User: My target is the C-terminal domain of a peptidase M15A domain-containing protein from Phyllobacteriaceae, and my binder is a 64-residue minibinder.

Target: MSTATTLATGVMICGLSVASLYANQAPEAHNPRGLQDLTPDFESKLEVAYTKQTDNVTTNCFPAQLGAVLATLHRRFGKRPVVTSGYRPRSGRSMHAKCKAADIRIPGVNPGQIARYARSLDGIGGVGTYCSTGIVHVDVGPRRDWHYCTRMKKVASLRP

Starting binder: QMDEDEIYSLVKGIFYQANGEDVEPDFGFDDFVSSIAEKNMSKKEVLKYLEKNFGFEFEDDDEQ

A model of the two together, with the target as the first chain:
Amino acid sequence: MSTATTLATGVMICGLSVASLYANQAPEAHNPRGLQDLTPDFESKLEVAYTKQTDNVTTNCFPAQLGAVLATLHRRFGKRPVVTSGYRPRSGRSMHAKCKAADIRIPGVNPGQIARYARSLDGIGGVGTYCSTGIVHVDVGPRRDWHYCTRMKKVASLRP
Amino acid sequence: QMDEDEIYSLVKGIFYQANGEDVEPDFGFDDFVSSIAEKNMSKKEVLKYLEKNFGFEFEDDDEQ
Repeated sequence: MSTATTLATGVMICGLSVASLYANQAPEAHNPRGLQDLTPDFESKLEVAYTKQTDNVTTNCFPAQLGAVLATLHRRFGKRPVVTSGYRPRSGRSMHAKCKAADIRIPGVNPGQIARYARSLDGIGGVGTYCSTGIVHVDVGPRRDWHYCTRMKKVASLRP
Repeated sequence: QMDEDEIYSLVKGIFYQANGEDVEPDFGFDDFVSSIAEKNMSKKEVLKYLEKNFGFEFEDDDEQ
């Protein structure tokens, strides 16, 4: 009857349900006090200054400088910027790949006005417009400005 | 000479015109733009590349 051995570990268990554990490795999983989970991550201040266009937009790595730019735009125009693109890990040398850039729009506000104002901000880096889309790029990298509005012909390829 | 953020803005705006709607960034599009940026192309060279590879045609661009 020695099997009672049981595993031993406490099977004496104390009772608590050791029950099924056994099939796998028992106990391991159940006590994770998320303890750990309580580390306070309450300071997501970045989310206060703007919203995300979709859940796929990643903004949690934005540095404080970029958050301050977005907050200043919020105060200036009276609406939170909507971030349409944040961290883009596949964009090579882009400031988005360094998590230092945001593409935004502010509902009802002309993108040219946003871009002109953003260029005046302390700590601003690049400011650019996406022609036709209403989006403005802001970053906290090197200072540079652009506006590219190349139009396609009405696709002659449509026709005949 | 355009940096990668500038190229991204140009190229995304062109594909927005071609498709009639916002093109949501995805890994393939981001990789494509990054590969163009690695070629150190001017704006005219980028437009010519897009003409060759996608059949796009562009008007003269007046940025006034």

What is the site like?

Expert: It spans an arginine-rich loop at R88–S94, a strand surface bearing Y130, W146 and Y148, and a loop at T150–K153. Residues numbered above 64 are the target's, and lower ones are the binder's unless I say otherwise. All structures and changes in binding here are computed, not measured.

User: Would S34→A be predicted to mature affinity?

Expert: No, predicted affinity stays about flat. S34, in helix 2, only grazes R90, S91 and G92. Alanine still brushes R90 and G92, so the hydroxyl seems dispensable. The starting design remains the baseline.

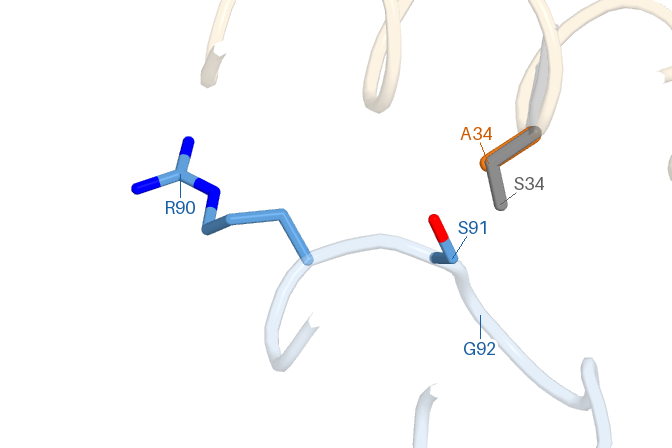
S34→A beside target R90, S91 and G92, with the old side chain gray, the new one orange and target residues blue. Here and below, any dashes link polar atoms that lie close in one sampled model; the text follows the consensus of the predictions, so the two can differ.

User: Is D5→L/E57→Y an expected gain in affinity?

Expert: No, predicted affinity falls sharply, and the variant cannot be placed reliably. D5, in helix 1, normally forms a salt bridge with R144 and hydrogen bonds with S94 and the M95 backbone. Loop residue E57 pairs backbones with K153. This variant alone cannot apportion the blame.

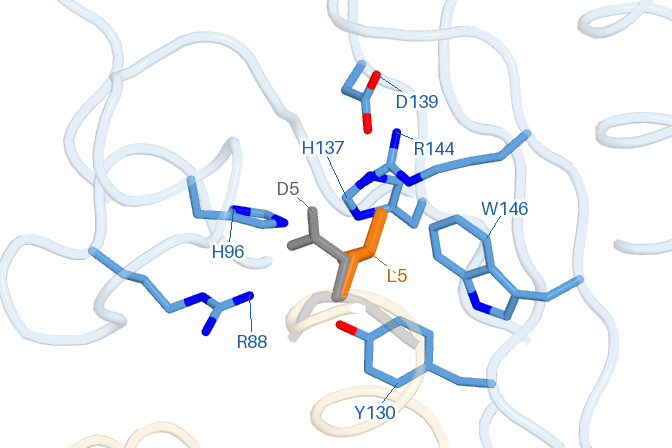
D5→L, laid onto the baseline pose, near target H137, D139, R144 and W146.

User: Tell me plainly whether D30→S should help or harm binding.

Expert: Neither, really, as modelled. D30, in helix 2, rests against R90. Serine keeps that contact and adds a hydrogen bond to S91, without evident benefit.

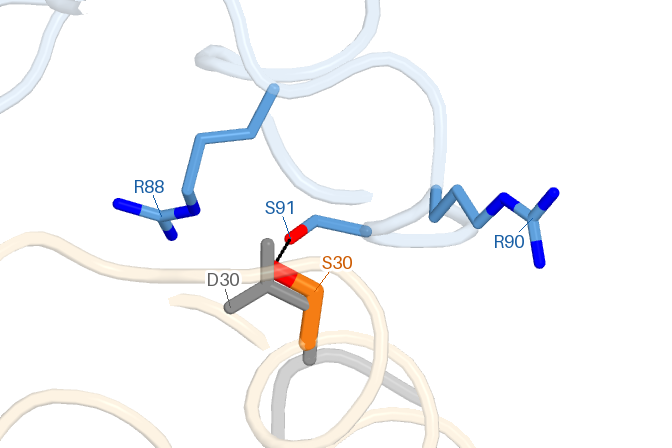
D30→S with target R88, R90 and S91.

User: Would I14→Y count as affinity-maturing in the predictions?

Expert: No, it erodes predicted affinity. Either side chain reaches M152 from helix 1, but with tyrosine, Q17 loses its hydrogen bond to the M152 backbone, and K43 and L47 let go of T150. The larger ring probably crowds this corner.

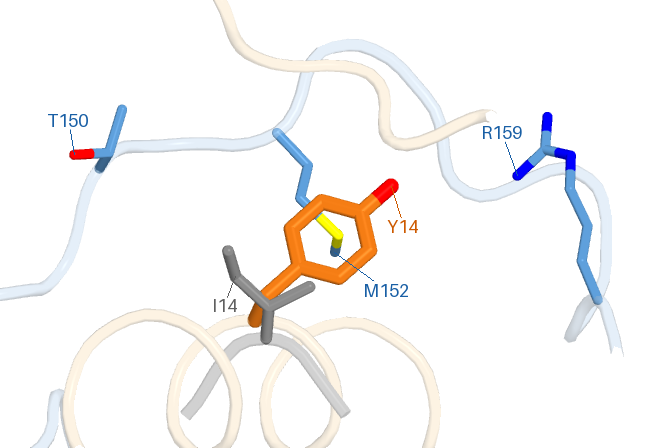
I14→Y with target T150 and M152.

User: Is S34→E a predicted gain?

Expert: No, it reduces predicted affinity. Glutamate presses against G92 without making a salt bridge to nearby R90. Since alanine is tolerated, this spot may favor small, uncharged side chains.

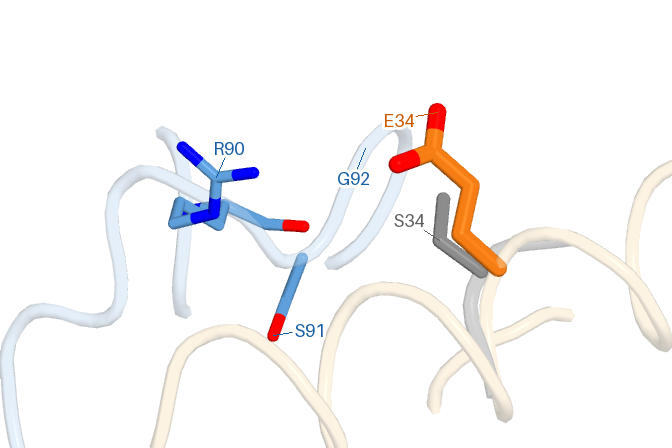
S34→E with target R90, S91 and G92.

User: Should E24→D/A37→L help or harm?

Expert: It harms predicted binding badly. Loop position 24 has no lasting contact either way. In helix 2, the backbone hydrogen bond from position 37 to R93 disappears, and F27 and D31 lose R90. Leucine may unseat that helix, but neither replacement is isolated.

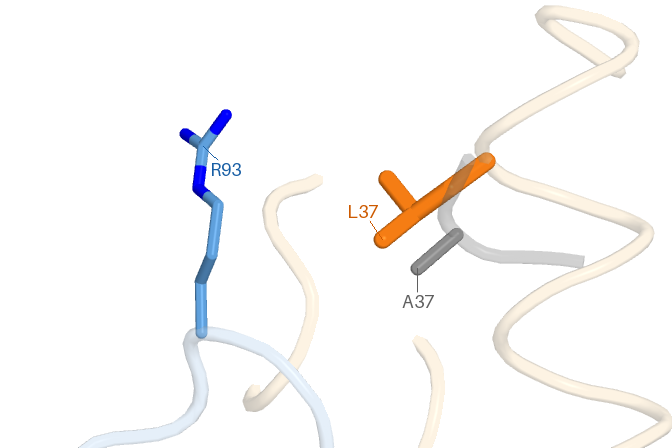
A37→L beside target R93.

User: Would E4→W be expected to mature affinity?

Expert: No, predicted affinity erodes severely. E4, in helix 1, hydrogen-bonds to the backbone of G92 and R93. Tryptophan trades those bonds for one to the S91 backbone. A carboxylate probably suits this loop's backbone amides better than a bulky ring.

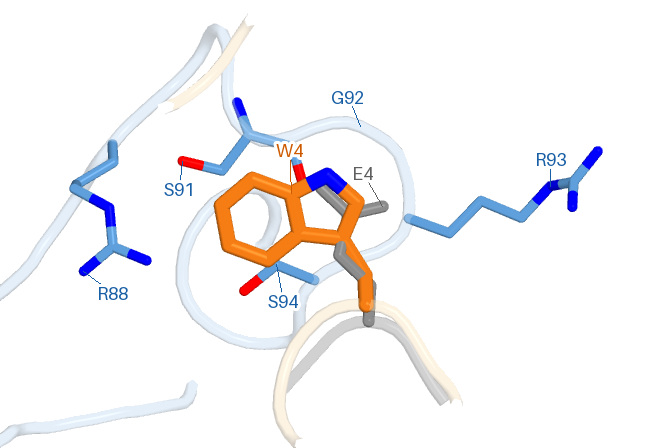
E4→W with target S91, G92, R93 and S94.

User: Does D5→E gain affinity in the modelling?

Expert: No, predicted affinity drops steeply, and no trustworthy pose emerges. Glutamate retains the charge but is one carbon longer. Aspartate sits against H137 and W146 while bonding to S94, M95 and R144, an arrangement that apparently demands an exact reach.

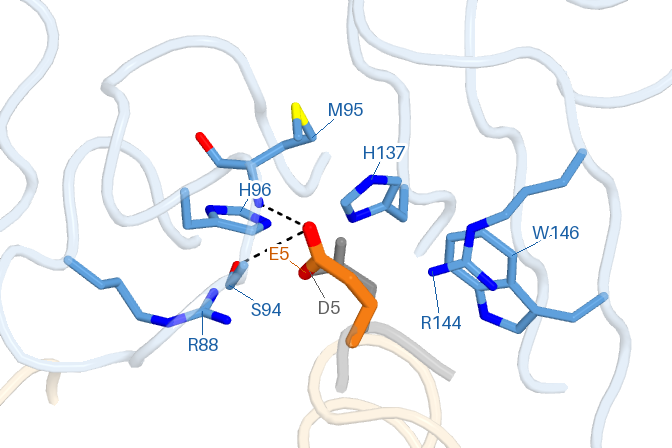
D5→E with target S94, M95, H137, R144 and W146.

User: Is D5→L alone expected to help or harm?

Expert: It harms predicted binding greatly, again leaving the pose uncertain. Leucine is branched like aspartate but cannot supply its side-chain hydrogen bonds or salt bridge. This replacement suffices to explain the loss with D5→L/E57→Y.

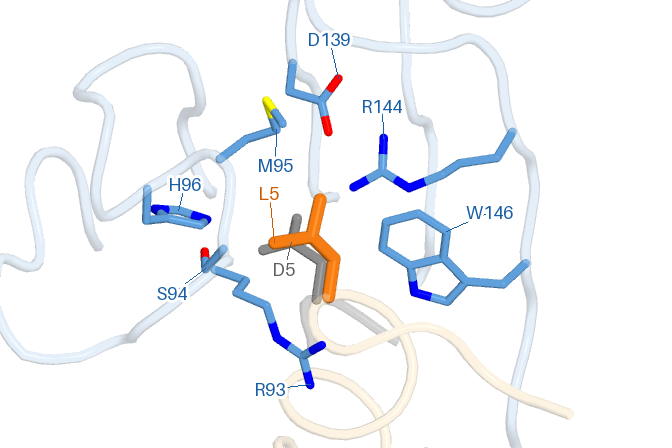
D5→L, laid onto the baseline pose, near target S94, M95, R144 and W146.

User: Would F58→Y mature predicted affinity?

Expert: No, it stays roughly level. F58, in the C-terminal loop, lies against T150 and M152. Tyrosine keeps only T150, though new contacts from I14 to T150 and Q17 to S132 may compensate.

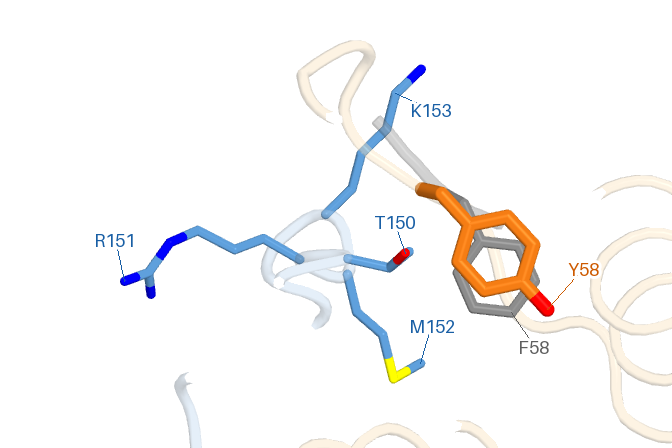
F58→Y with target T150 and M152.

User: Is L10→Y/E24→H a computed gain in affinity?

Expert: No, it is a large predicted loss. L10, in helix 1, touches Y148, and tyrosine adds Y130 and a hydrogen bond to T150. But the binder shifts, breaking the S9 bond to W146 and the Y16 contact with S132. Position 24 stays unengaged, so the added bulk is the likelier cause, though it is not isolated.

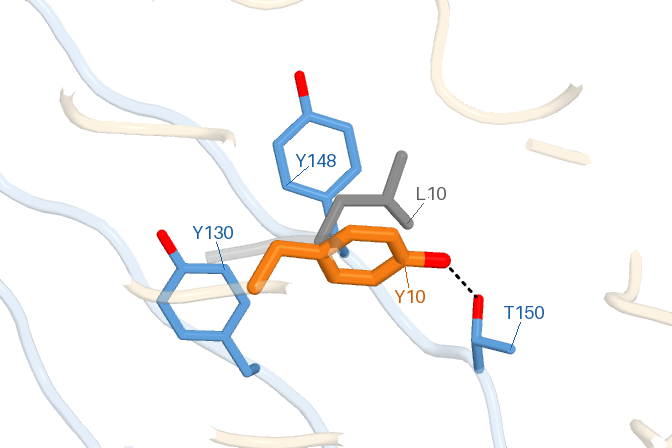
L10→Y with target Y130, Y148 and T150.

User: Plainly, should F27→L help or harm?

Expert: Neither, by the predictions. Both side chains lean on R90 from helix 2, suggesting that nonpolar contact suffices without a ring.

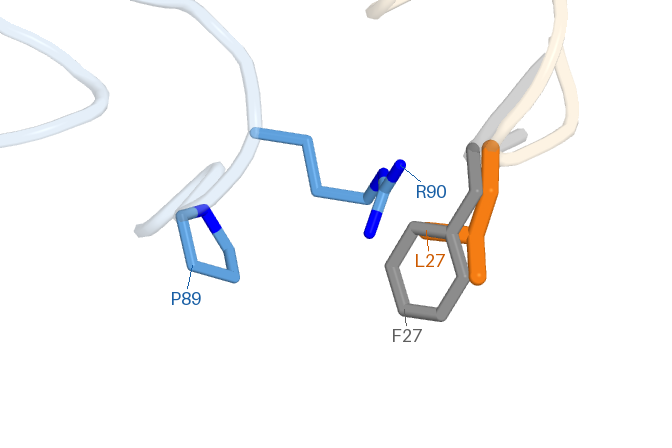
F27→L with target P89 and R90.

User: Would E38→D be modelled as affinity-maturing?

Expert: No, predicted affinity hardly moves. E38, in helix 2, only skims R93, so little is lost when the shorter aspartate fails to hold that contact.

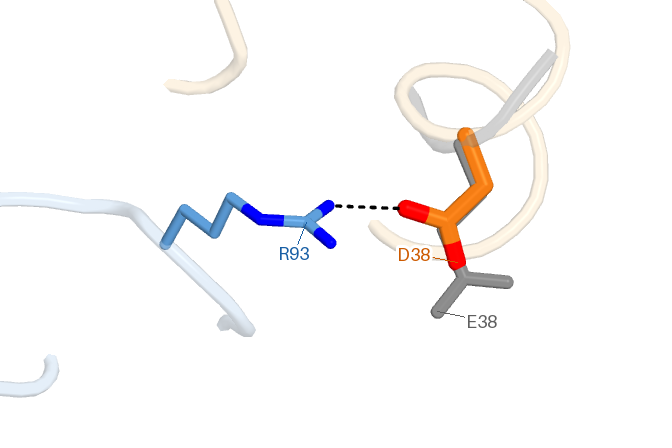
E38→D beside target R93.

User: Is M2→L expected to gain affinity?

Expert: No, predicted affinity is essentially unchanged. Near the N-terminus, leucine covers Y148 as methionine does, consistent with their similar size and hydrophobicity.

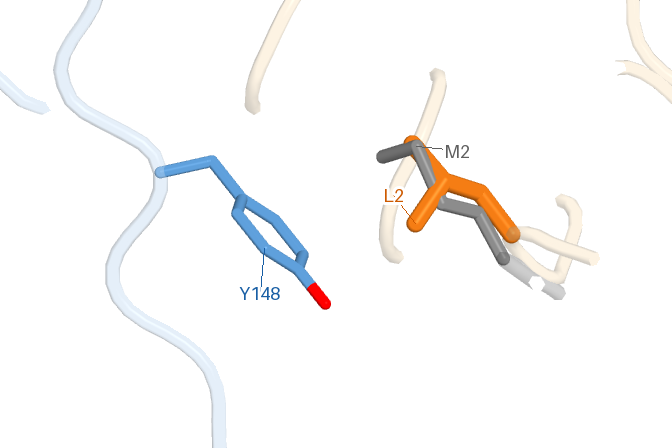
M2→L beside target Y148.

User: Should E57→R help or harm binding?

Expert: It helps predicted binding and becomes the baseline. Arginine keeps the backbone pairing and contact with K153, while E59 gains a salt bridge to R151. The effect may be indirect, since arginine's own contacts don't explain it.

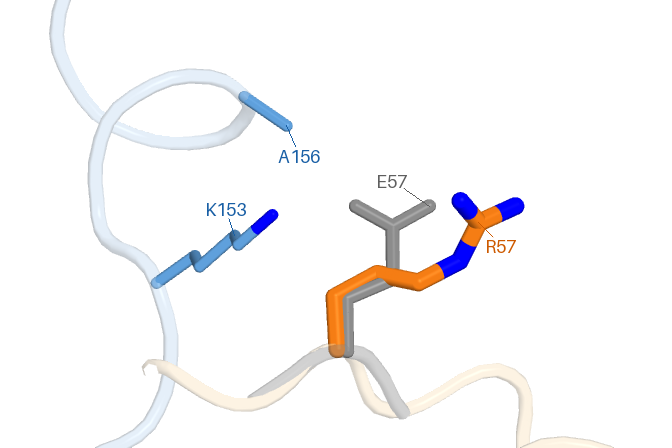
E57→R with target K153 and A156.

User: Would Q64→E mature affinity, as computed?

Expert: No, predicted affinity stays about flat. The terminal glutamine touches Y148 and glutamate finds no stable partner, so that contact seems to matter little.

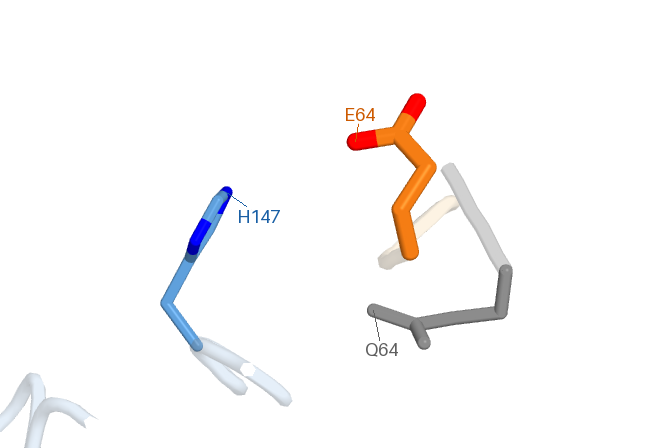
Q64→E near target H147, with the old binder laid onto the new pose.

User: Is D3→P/Y16→F a predicted gain?

Expert: No, it greatly reduces predicted affinity. Proline removes the salt bridge from loop residue D3 to R144, although E6 picks one up. In helix 1, phenylalanine retains tyrosine's contacts with S132 and T133. That points toward position 3, without isolating it.

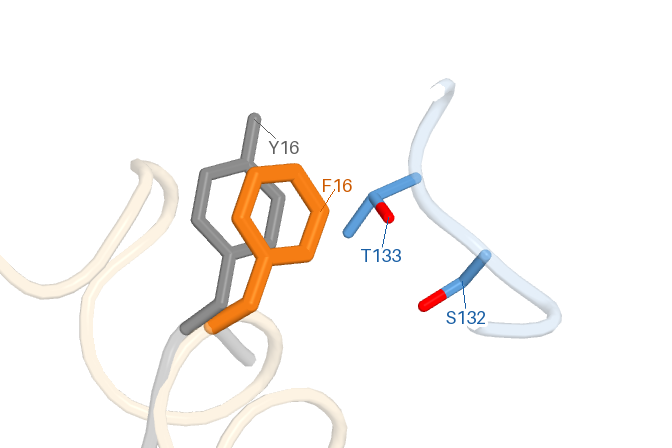
Y16→F with target S132 and T133.

User: Is E6→Q/D30→Q expected to help or harm?

Expert: It helps predicted binding, and both replacements join E57→R in the baseline. Q6, in helix 1, stays against W146 and Y148 but loses the hydrogen bond to Y148. Q30 keeps R90, bonds to its backbone and reaches R88. Elsewhere, G13 bonds to S132 and D22 to target Q53. Since D30→S changes little, glutamine's reach may matter, but neither replacement can be credited alone.

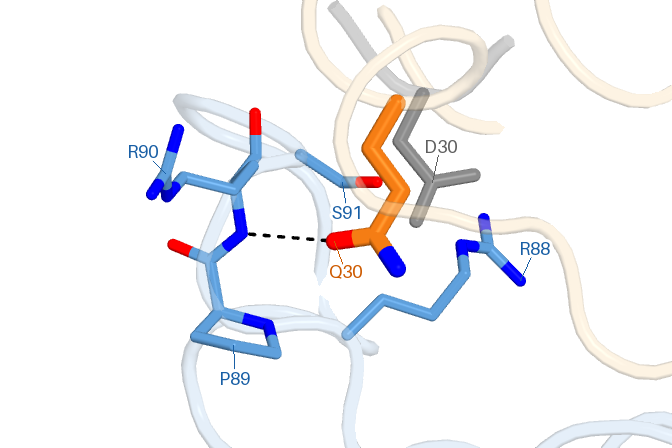
D30→Q with target R88, P89, R90 and S91.

User: Would K12→F be predicted to mature affinity?

Expert: Yes, predicted affinity matures, making this the baseline. K12, in helix 1, has no persistent contact in the preceding baseline, whereas phenylalanine nestles against Y130, T133 and I135. Covering that largely nonpolar patch probably outweighs the contacts lost from E24 to S85 and P25 to R88.

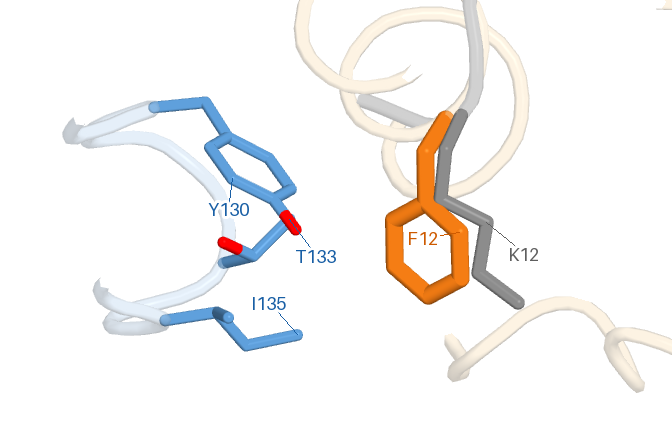
K12→F with target Y130, T133 and I135.

User: Which design comes out best overall?

Expert: The one carrying E6→Q/K12→F/D30→Q/E57→R. Its predicted binding is far better than the start's, and its interface is modelled with confidence.

Final binder: QMDEDQIYSLVFGIFYQANGEDVEPDFGFQDFVSSIAEKNMSKKEVLKYLEKNFGFRFEDDDEQ

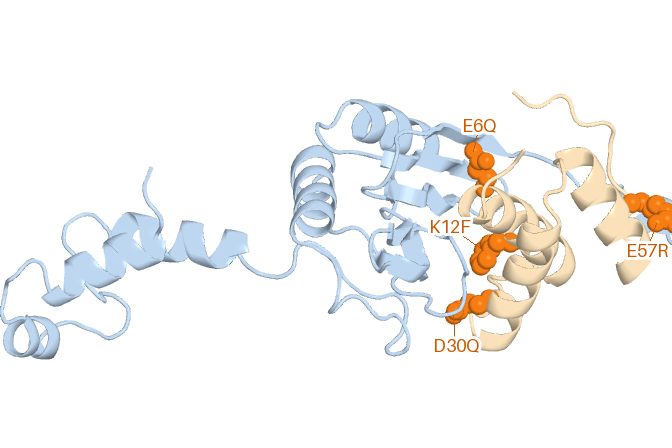
The final complex, with the target pale blue, the binder pale orange and side chains that differ from the start as orange spheres.

User: What does this target want from a binder?

Expert: The predictions favor an acidic anchor around the start of helix 1: aspartate at 5 for S94, M95 and R144, glutamate at 4 for the loop backbone at R93, and probably aspartate at 3 for R144. Along that helix, they favor phenylalanine at 12 for the Y130 patch and aliphatic side chains at 10 and 14 for Y148 and M152.

They also favor glutamines at 6 and 30 as a pair, and arginine at 57, where the backbone pairs with K153. Positions 2, 27 and 58 tolerate similar hydrophobic or aromatic side chains. They argue against lengthening D5 or making it nonpolar, tryptophan at 4, tyrosine at 14 and glutamate at 34, and less certainly against proline at 3 and extra bulk at 10 or 37.